User: The only tryptophan in the MIP18 family-like domain-containing protein from Hippea sits in a loop at the site where my antibody Fv is modelled to bind. I'd like to know which side chains suit that surface. The chain may be just one domain of the protein.
Target sequence: MITKDVILDKLKEIYEPCAPIIDIVRMGMIEDIEIEDNNVKVFLILTTPNCPAKFKMIKTVEGKLREMDGIGNVEVIVLDKKWSPDKLSEEDKRRLGFI
Starting binder, heavy then light chain: VH: QVQLPESGPRLVKPSETLSLTCSVSGESESIDDALLTWIRQHPGKGLEWIGNILYKGITAYSPSLKTRLTISIDTSKNQFYLRLNSATAADTAVYYCARNRNRDNPELDVDEPEVVWGQGTTVTVSS VL: DIVMTQSPLSLPVTPGEPASISCRSSQSSPADDDVYMLDWYLQKPGQSPQLLIYLVSIRYSGVPDRFSGSGSGTYFTLKISRVEAEDVGVYYCMQRLFLRYTFGQGTKVEIK

Predicted complex (target, then binder):
Amino acid sequence: MITKDVILDKLKEIYEPCAPIIDIVRMGMIEDIEIEDNNVKVFLILTTPNCPAKFKMIKTVEGKLREMDGIGNVEVIVLDKKWSPDKLSEEDKRRLGFI
Amino acid sequence: QVQLPESGPRLVKPSETLSLTCSVSGESESIDDALLTWIRQHPGKGLEWIGNILYKGITAYSPSLKTRLTISIDTSKNQFYLRLNSATAADTAVYYCARNRNRDNPELDVDEPEVVWGQGTTVTVSS
Amino acid sequence: DIVMTQSPLSLPVTPGEPASISCRSSQSSPADDDVYMLDWYLQKPGQSPQLLIYLVSIRYSGVPDRFSGSGSGTYFTLKISRVEAEDVGVYYCMQRLFLRYTFGQGTKVEIK
Repeated sequence: MITKDVILDKLKEIYEPCAPIIDIVRMGMIEDIEIEDNNVKVFLILTTPNCPAKFKMIKTVEGKLREMDGIGNVEVIVLDKKWSPDKLSEEDKRRLGFI
Repeated sequence: QVQLPESGPRLVKPSETLSLTCSVSGESESIDDALLTWIRQHPGKGLEWIGNILYKGITAYSPSLKTRLTISIDTSKNQFYLRLNSATAADTAVYYCARNRNRDNPELDVDEPEVVWGQGTTVTVSS
Repeated sequence: DIVMTQSPLSLPVTPGEPASISCRSSQSSPADDDVYMLDWYLQKPGQSPQLLIYLVSIRYSGVPDRFSGSGSGTYFTLKISRVEAEDVGVYYCMQRLFLRYTFGQGTKVEIK
């Protein structure tokens, strides 16, 4: 059964290209996940406007989810919302140079 | 097109604060969608990253300068600032500002960066 | 802290001949090793630096195809297939981890 937690666990395999030591879930890039009849929408916040590899990451998200057993349609929706470091752990803030 | 003049006092006395302004002018009206950078270059030496600032004051600083360094932004003026406290002769350098943001490239799976550097301003720290 | 080490630091060249500059990072990126935020810049005499290569191997718009970049892990290379007089200056690699930048020491390329 496709659940929000199963989707999140899969998304933890995907890393932010500009910070390739922290997965996109830990980065706080997943705003929401909607599931209807195994169809999945992922609402994504991009971290910075200057990361040149964002389209590669979006394609990776789509590909990773589409390979899941029982998955229906997959849609990634990029939000016009600014990313914030507030969801980062203290350890991750240090690794990225915030503290 | 887009220009990033650096401005501020060219001579700074030891123990005083080194303060610079980068003014972003040209086609773009806002700097809150870009990564903004201060870099310096000591006489005869290579490039040294000072720090970055992203919108809403999200900053990262060089560890060697962090305790003396403040970078700030005023998006209404399209300016960002460098303050380096307790200046010494070792801070004598050419100071550059730079702006980096993405430019869509429909032919590639990646964005192309749009990187613009200022022309640099020399700051001398001397009595 | 990441340390970027370039070699050689000085590279005298004869126009028309190839040149190669290496850059070593003190840290390897984790996971998805084929994506590195590694750029190359050229600072010509009396000028501000200019971007040549980004994401290890992608030429910036307007950069001649005699410039190429490669590498992975901790070791990266910039090559000039045939050096021209206008290619003199100091070349820098730069690696970023999100908002943190680290420049190499620079490689001075000059005509001998």

Model: Let's take one mutant at a time, each compared with the current lead. Everything here, structures and outcomes alike, is computed; nothing has been measured. H: and L: mark binder residues, unprefixed ones belong to the target, and numbering simply runs along each chain.

User: That tryptophan is Trp83. L:Phe98, in CDR-L3, touches it along with Ala19, Met27, Thr47, Thr48, Leu96 and the target's own Phe98, and shares a backbone-backbone hydrogen bond with Cys18. Suppose L:Phe98 to Leu were introduced into the binder. What would happen to its binding?

Model: It would likely improve, so this mutant becomes the current lead. L:Leu98 keeps the backbone bond and still rests against Thr48, Trp83, Leu96 and Phe98. Perhaps a smaller nonpolar side chain suits this greasy patch better, though the contacts, fewer than before, don't show why.

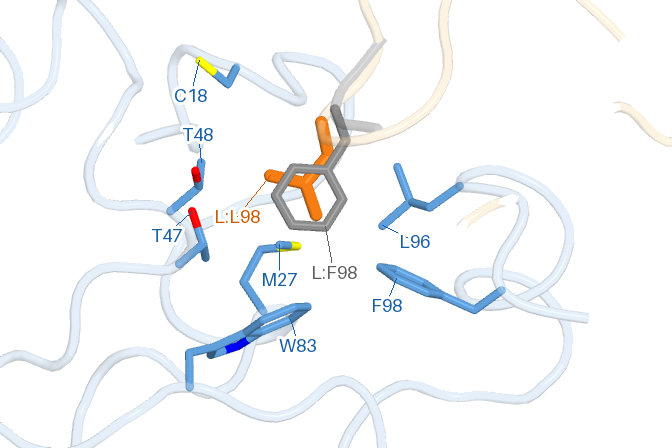
L:Phe98 to Leu, with the old side chain in gray, the new one in orange and target residues including Cys18, Trp83, Leu96 and Phe98 in blue. The close-ups each come from a single predicted structure, whose polar contacts are dashed; only those that persist from model to model count as bonds in the text.

User: H:Arg101, in CDR-H3, only grazes Asn50. Would H:Arg101 to Thr hurt how this binder sticks to the target?

Model: No, likely no real effect, and the current lead stays. H:Thr101 also just grazes Asn50. Nearby, H:Asp33 gains a salt bridge with Lys82 while H:Asn100 loses a backbone hydrogen bond to Asn50. The arginine probably has little contact to lose.

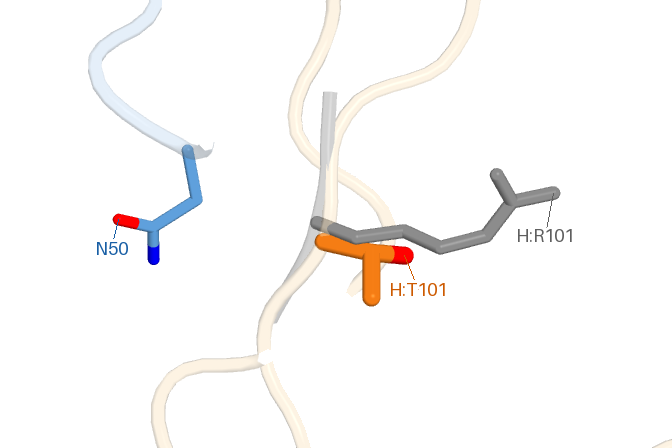
H:Arg101 to Thr, beside Asn50.

User: Further along CDR-H3, H:Pro106 lies against Phe55 and H:Glu107 brushes Lys59. H:Asp109 contacts Lys56, shares a backbone-backbone hydrogen bond with it and forms a salt bridge with Lys59. Could you possibly give me your verdict on H:Pro106 to Ile, H:Glu107 to Trp and H:Asp109 to Tyr together: a help, a hindrance, or neither for binding the target?

Model: A hindrance, and a large one by prediction. The current lead stays. The model can't place this mutant reliably, so there are no new contacts to read. The added bulk may be too much for this stretch, but the three replacements can't be told apart.

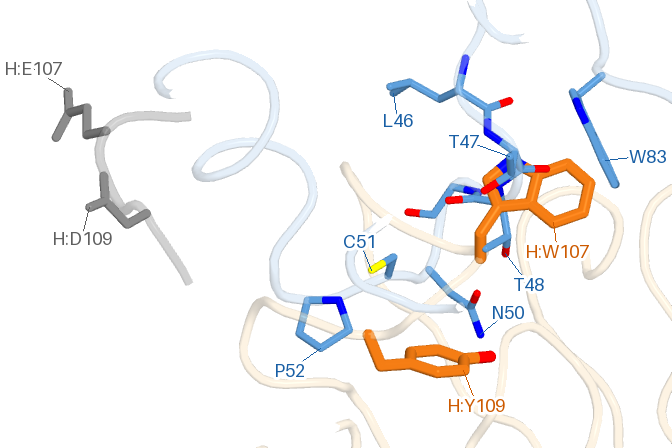
H:Glu107 to Trp and H:Asp109 to Tyr, with the mutant laid onto the earlier design's pose, near Pro49, Asn50, Pro52 and Trp83.

User: Take H:Asp109 alone, then, with its salt bridge to Lys59 and its backbone bond to Lys56. Should I expect H:Asp109 to Val to leave binding to the target intact, or change it?

Model: Leave it about intact, by prediction; the current lead is unchanged. H:Val109 keeps the backbone bond and its contact with Lys56, but the salt bridge is gone. That suggests the charge pair adds little here.

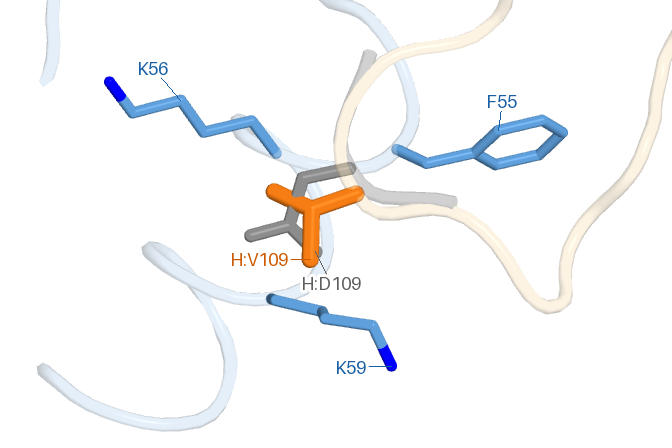
H:Asp109 to Val, near Phe55, Lys56 and Lys59.

User: Next door, H:Val110 rests on Pro52. Suppose H:Val110 to Thr were introduced into the binder. What would happen to its binding?

Model: Probably little change at all, so the current lead holds. H:Thr110 only skims Pro52, and H:Asn100 loses its backbone hydrogen bond to Asn50, while L:Leu98 gains contact with Met27. Threonine is close to valine in size, which may be why the swap is tolerated.

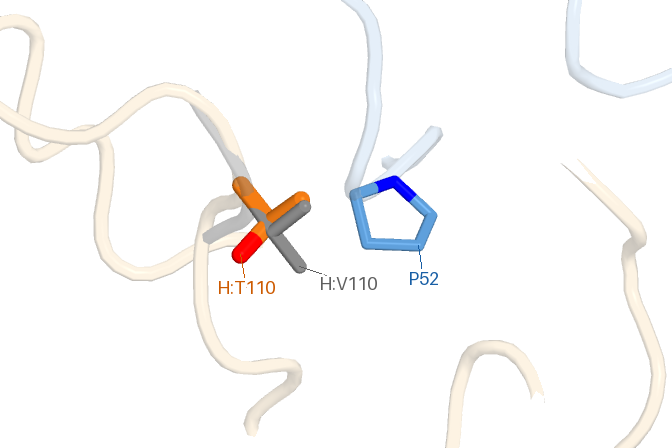
H:Val110 to Thr, beside Pro52.

User: On the light chain, L:Asp34 in CDR-L1 has just a passing contact with Lys56. Would L:Asp34 to Thr hurt how this binder sticks to the target?

Model: No, likely no real effect, and the current lead remains. L:Thr34 settles against Pro20 instead. The aspartate has no salt bridge in this pose, so there is probably little charge pairing to give up.

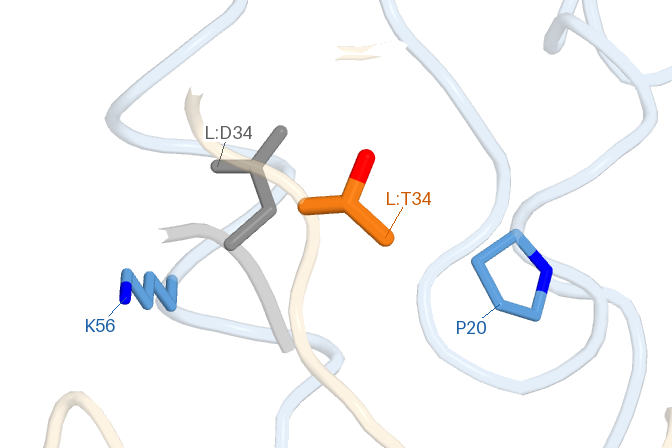
L:Asp34 to Thr, near Pro20 and Lys56.

User: H:Ala34, in CDR-H1, has no steady contact with the target. Could you possibly give me your verdict on H:Ala34 to Tyr: a help, a hindrance, or neither for binding the target?

Model: A help, according to the model, and this mutant is the new current lead. H:Tyr34 itself only skims Pro49. Around it, H:Asp32 and H:Asp33 both form salt bridges with Lys82, and H:Ile58 reaches Ser84. The gain may therefore be indirect, through opposite charges meeting at Lys82.

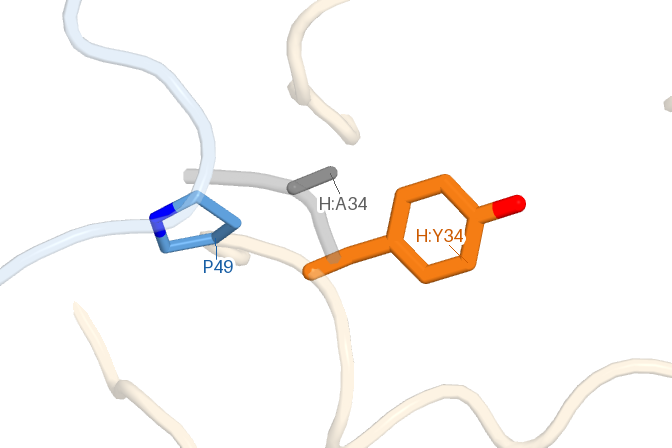
H:Ala34 to Tyr, near Pro49.

User: Now three at once: H:Asn102 to Gly in CDR-H3, with L:Arg96 to Tyr and L:Leu97 to Pro in CDR-L3. H:Asn102 shares a backbone-backbone hydrogen bond with Pro49, touches Asn50, and its side chain bonds to the backbone of Cys51. L:Arg96 contacts Asn50 and bonds to its backbone; L:Leu97 lies against Ala19, Ile21 and Leu96. Should I expect this to leave binding to the target intact, or change it?

Model: Change it, much for the worse, by prediction. The current lead stays. H:Gly102 keeps only the backbone bond, L:Tyr96 moves to Pro52, and L:Pro97 merely brushes Cys18. Polar and greasy contacts are lost together, a plausible cause that can't be pinned on one replacement.

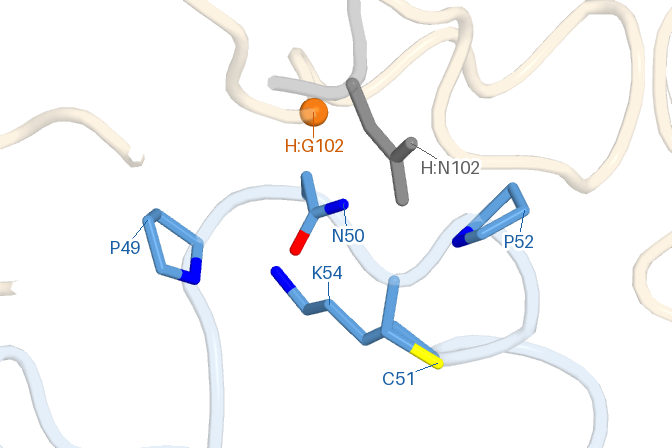
H:Asn102 to Gly, near Pro49, Asn50 and Cys51.

User: H:Asp109 still has its backbone bond to Lys56 and salt bridge to Lys59. L:Leu98 covers Ala19, Met27, Thr48, Trp83, Leu96 and Phe98, with its backbone bonded to Cys18, and L:Arg100 grazes Arg94 through Gly97. Suppose H:Asp109 to Tyr, L:Leu98 to Gly and L:Arg100 to His were introduced into the binder. What would happen to its binding?

Model: It would probably weaken greatly, and the current lead stands. No dependable placement emerges for the mutant, so its contacts can't be read. Glycine has no side chain to cover the greasy patch, a likely contributor, but the three changes remain entangled.

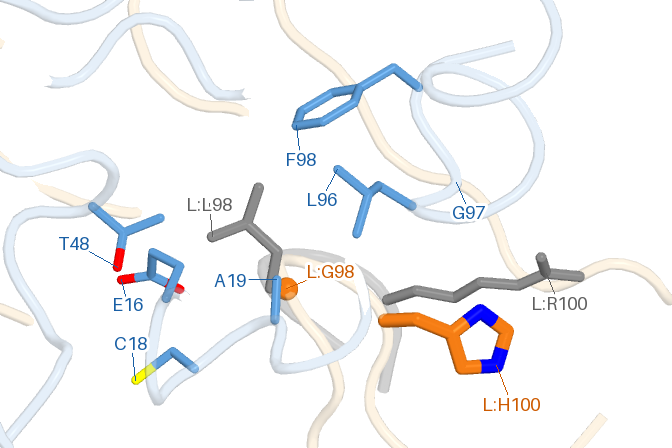
L:Leu98 to Gly and L:Arg100 to His, near Cys18, Thr48, Leu96 and Phe98.

User: H:Tyr55, in CDR-H2, touches Pro49 and Lys82, and its side chain bonds to the backbone of Thr47. H:Pro106 is against Phe55, and H:Asp109 is as before. Would H:Tyr55 to Val, H:Pro106 to Met and H:Asp109 to Glu hurt how this binder sticks to the target?

Model: Yes, it's predicted to hurt badly, so the current lead stays. H:Val55 and H:Met106 have no steady contact, and H:Glu109 rests on Phe55 without the backbone bond or salt bridge. Valine can't make tyrosine's side-chain hydrogen bond, which may matter, but no single replacement can be blamed.

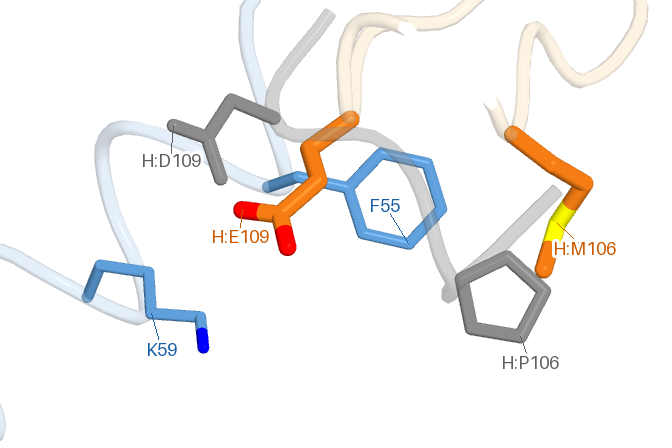
H:Pro106 to Met and H:Asp109 to Glu, near Phe55 and Lys59.

User: L:Leu99, in CDR-L3, sits against the target's Phe98. Could you possibly give me your verdict on L:Leu99 to Phe: a help, a hindrance, or neither for binding the target?

Model: A hindrance, and a big one in the model; the current lead stays. L:Phe99 still meets Phe98, and other contacts are both gained and lost, so the contacts don't explain the drop. The larger ring may simply be too bulky here.

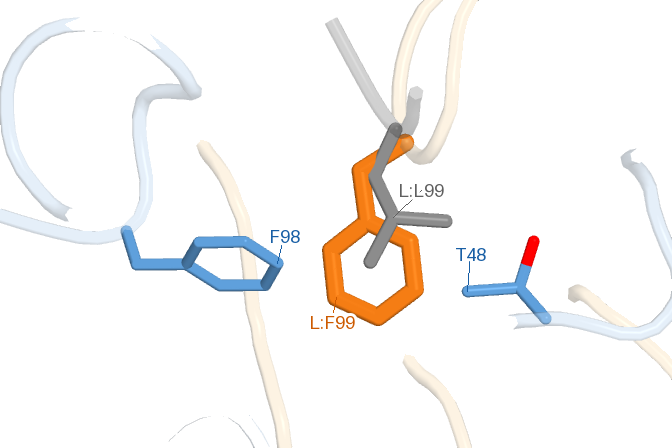
L:Leu99 to Phe, near Thr48 and Phe98.

User: In the current lead, H:Arg101 rests on Pro49. H:Asp111 touches Pro52 and Phe55, shares a backbone-backbone hydrogen bond with Pro52 and forms a salt bridge with Lys54. L:Leu97 still covers Ala19, Ile21 and Leu96. Should I expect H:Arg101 to Ile, H:Asp111 to Met and L:Leu97 to Tyr to leave binding to the target intact, or change it?

Model: Change it, sharply for the worse, by prediction. The current lead is kept. H:Ile101 has no steady contact. H:Met111 gains Cys51 and Lys54 contacts but can't form the salt bridge, while L:Tyr97 keeps the leucine's contacts and adds Pro20. Losing the charge pair may contribute; the combination hides how much.

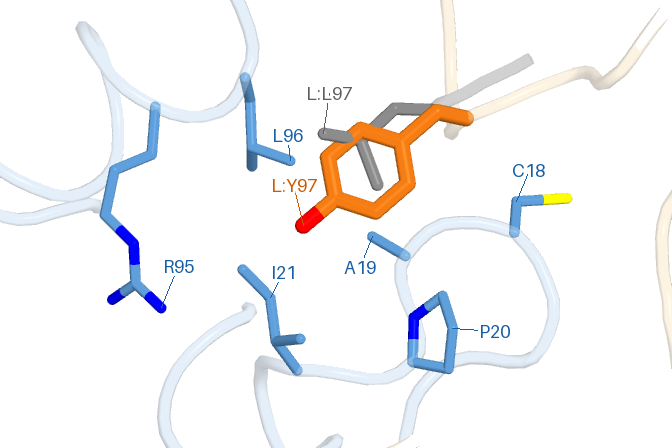
L:Leu97 to Tyr, near Ala19, Pro20, Ile21 and Leu96.

User: H:Asn100 rests on Asn50. L:Asp32, in CDR-L1, touches Tyr15 and shares a backbone-backbone hydrogen bond with Pro20. L:Arg100 grazes Arg94 through Gly97. Suppose H:Asn100 to Ser, L:Asp32 to Ser and L:Arg100 to Leu were introduced into the binder. What would happen to its binding?

Model: It would likely improve, making this mutant the current lead. H:Ser100 now hydrogen-bonds to Asn50, L:Ser32 only grazes Tyr15 and Pro20, and L:Leu100 lies against Leu96 and Gly97. Taking a positive charge away from target arginines may help, but the three arrive together, so none earns the credit alone.

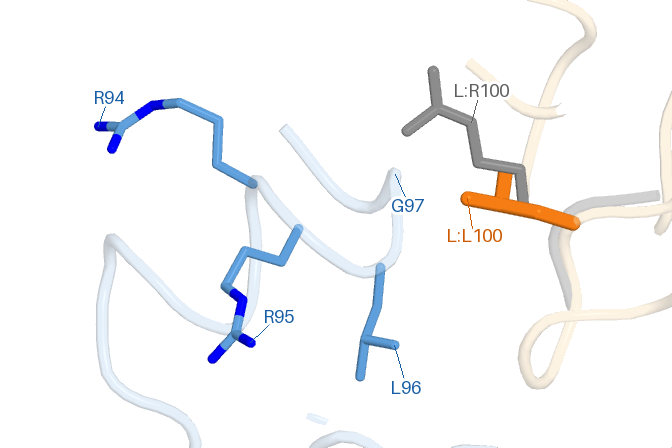
L:Arg100 to Leu, near Arg94, Arg95, Leu96 and Gly97.

User: H:Asp32, in CDR-H1, has its salt bridge with Lys82. Would H:Asp32 to Glu hurt how this binder sticks to the target?

Model: No, likely no real effect, and the current lead stays. H:Glu32 makes the same salt bridge, as its matching negative charge would suggest.

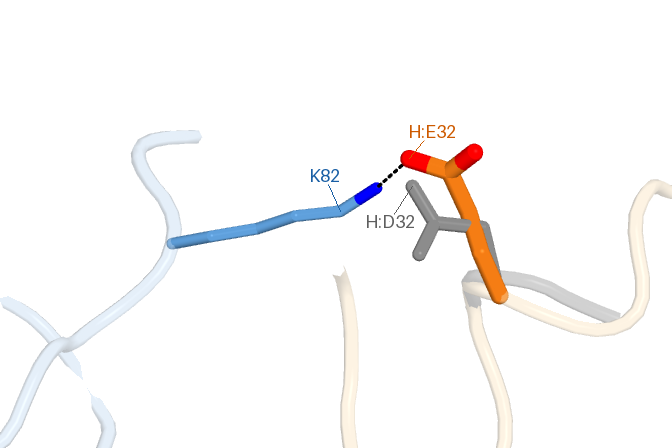
H:Asp32 to Glu, facing Lys82.

User: Back to L:Leu97, against Ala19, Ile21 and Leu96. Could you possibly give me your verdict on L:Leu97 to Pro by itself: a help, a hindrance, or neither for binding the target?

Model: A hindrance, again a large one by prediction, so the current lead holds. L:Pro97 merely skims Cys18, and all three nonpolar contacts vanish. Their loss is the likely reason.

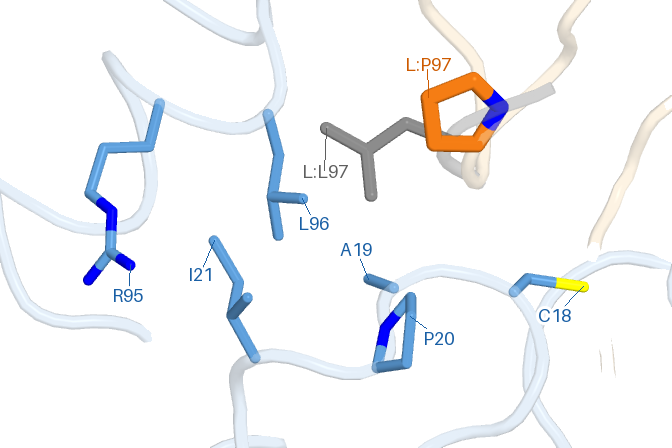
L:Leu97 to Pro, near Cys18, Ala19, Ile21 and Leu96.

User: And with a charge at that same leucine? Should I expect L:Leu97 to Glu to leave binding to the target intact, or change it?

Model: Change it, far for the worse, in the model; the current lead stays. The whole binder takes up a different pose, where L:Glu97 forms a salt bridge with Lys56. A charged side chain probably suits the original greasy surroundings poorly.

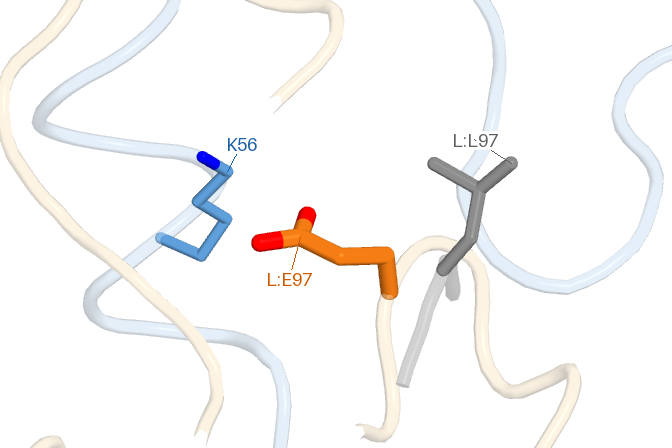
L:Leu97 to Glu, with the old binder laid onto the new pose, near Lys56.

User: Which design comes out best overall?

Model: The mutant with H:Asn100 to Ser, L:Asp32 to Ser and L:Arg100 to Leu, which also carries L:Phe98 to Leu and H:Ala34 to Tyr. It is predicted to bind far better than the start, in a confidently modelled pose.
Final binder: VH: QVQLPESGPRLVKPSETLSLTCSVSGESESIDDYLLTWIRQHPGKGLEWIGNILYKGITAYSPSLKTRLTISIDTSKNQFYLRLNSATAADTAVYYCARSRNRDNPELDVDEPEVVWGQGTTVTVSS VL: DIVMTQSPLSLPVTPGEPASISCRSSQSSPASDDVYMLDWYLQKPGQSPQLLIYLVSIRYSGVPDRFSGSGSGTYFTLKISRVEAEDVGVYYCMQRLLLLYTFGQGTKVEIK

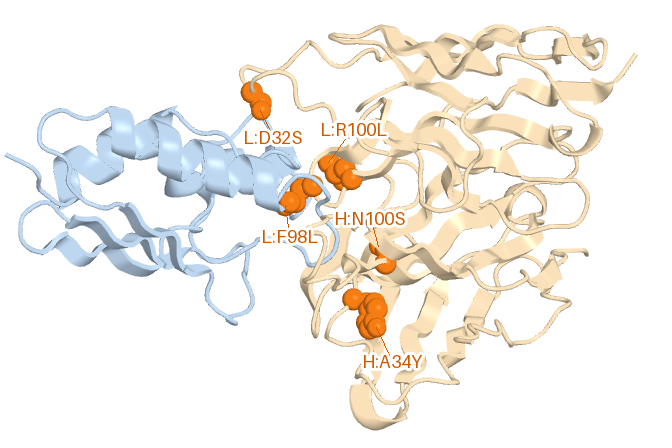
The whole final complex, with the target in pale blue, the binder in pale orange and the side chains that differ from the start as orange spheres.

User: So what does this target want from a binder?

Model: The predictions favor a nonpolar CDR-L3. Leucine at L:98 is preferred to phenylalanine beside Trp83, Leu96 and Phe98. L:97 should stay leucine, against Ala19, Ile21 and Leu96: proline or glutamate alone is very costly, and tyrosine appears only in a failed combination. L:99 also favors leucine over phenylalanine.

Around Lys82, they favor an acid at H:32, aspartate or glutamate, with H:Asp33 beside it and tyrosine at H:34. Serine at H:100 and L:32 and leucine at L:100 look favorable as a set, their separate worth unknown.

H:Tyr55, H:Asn102, H:Asp111 and L:Arg96 offer hydrogen bonds, to the target's backbone in particular. They are best kept, cautiously, since they were replaced only within failed combinations. H:101, H:110 and L:34 each tolerate threonine, and H:109 tolerates valine. Avoid bulk at L:99, and proline or charge at L:97.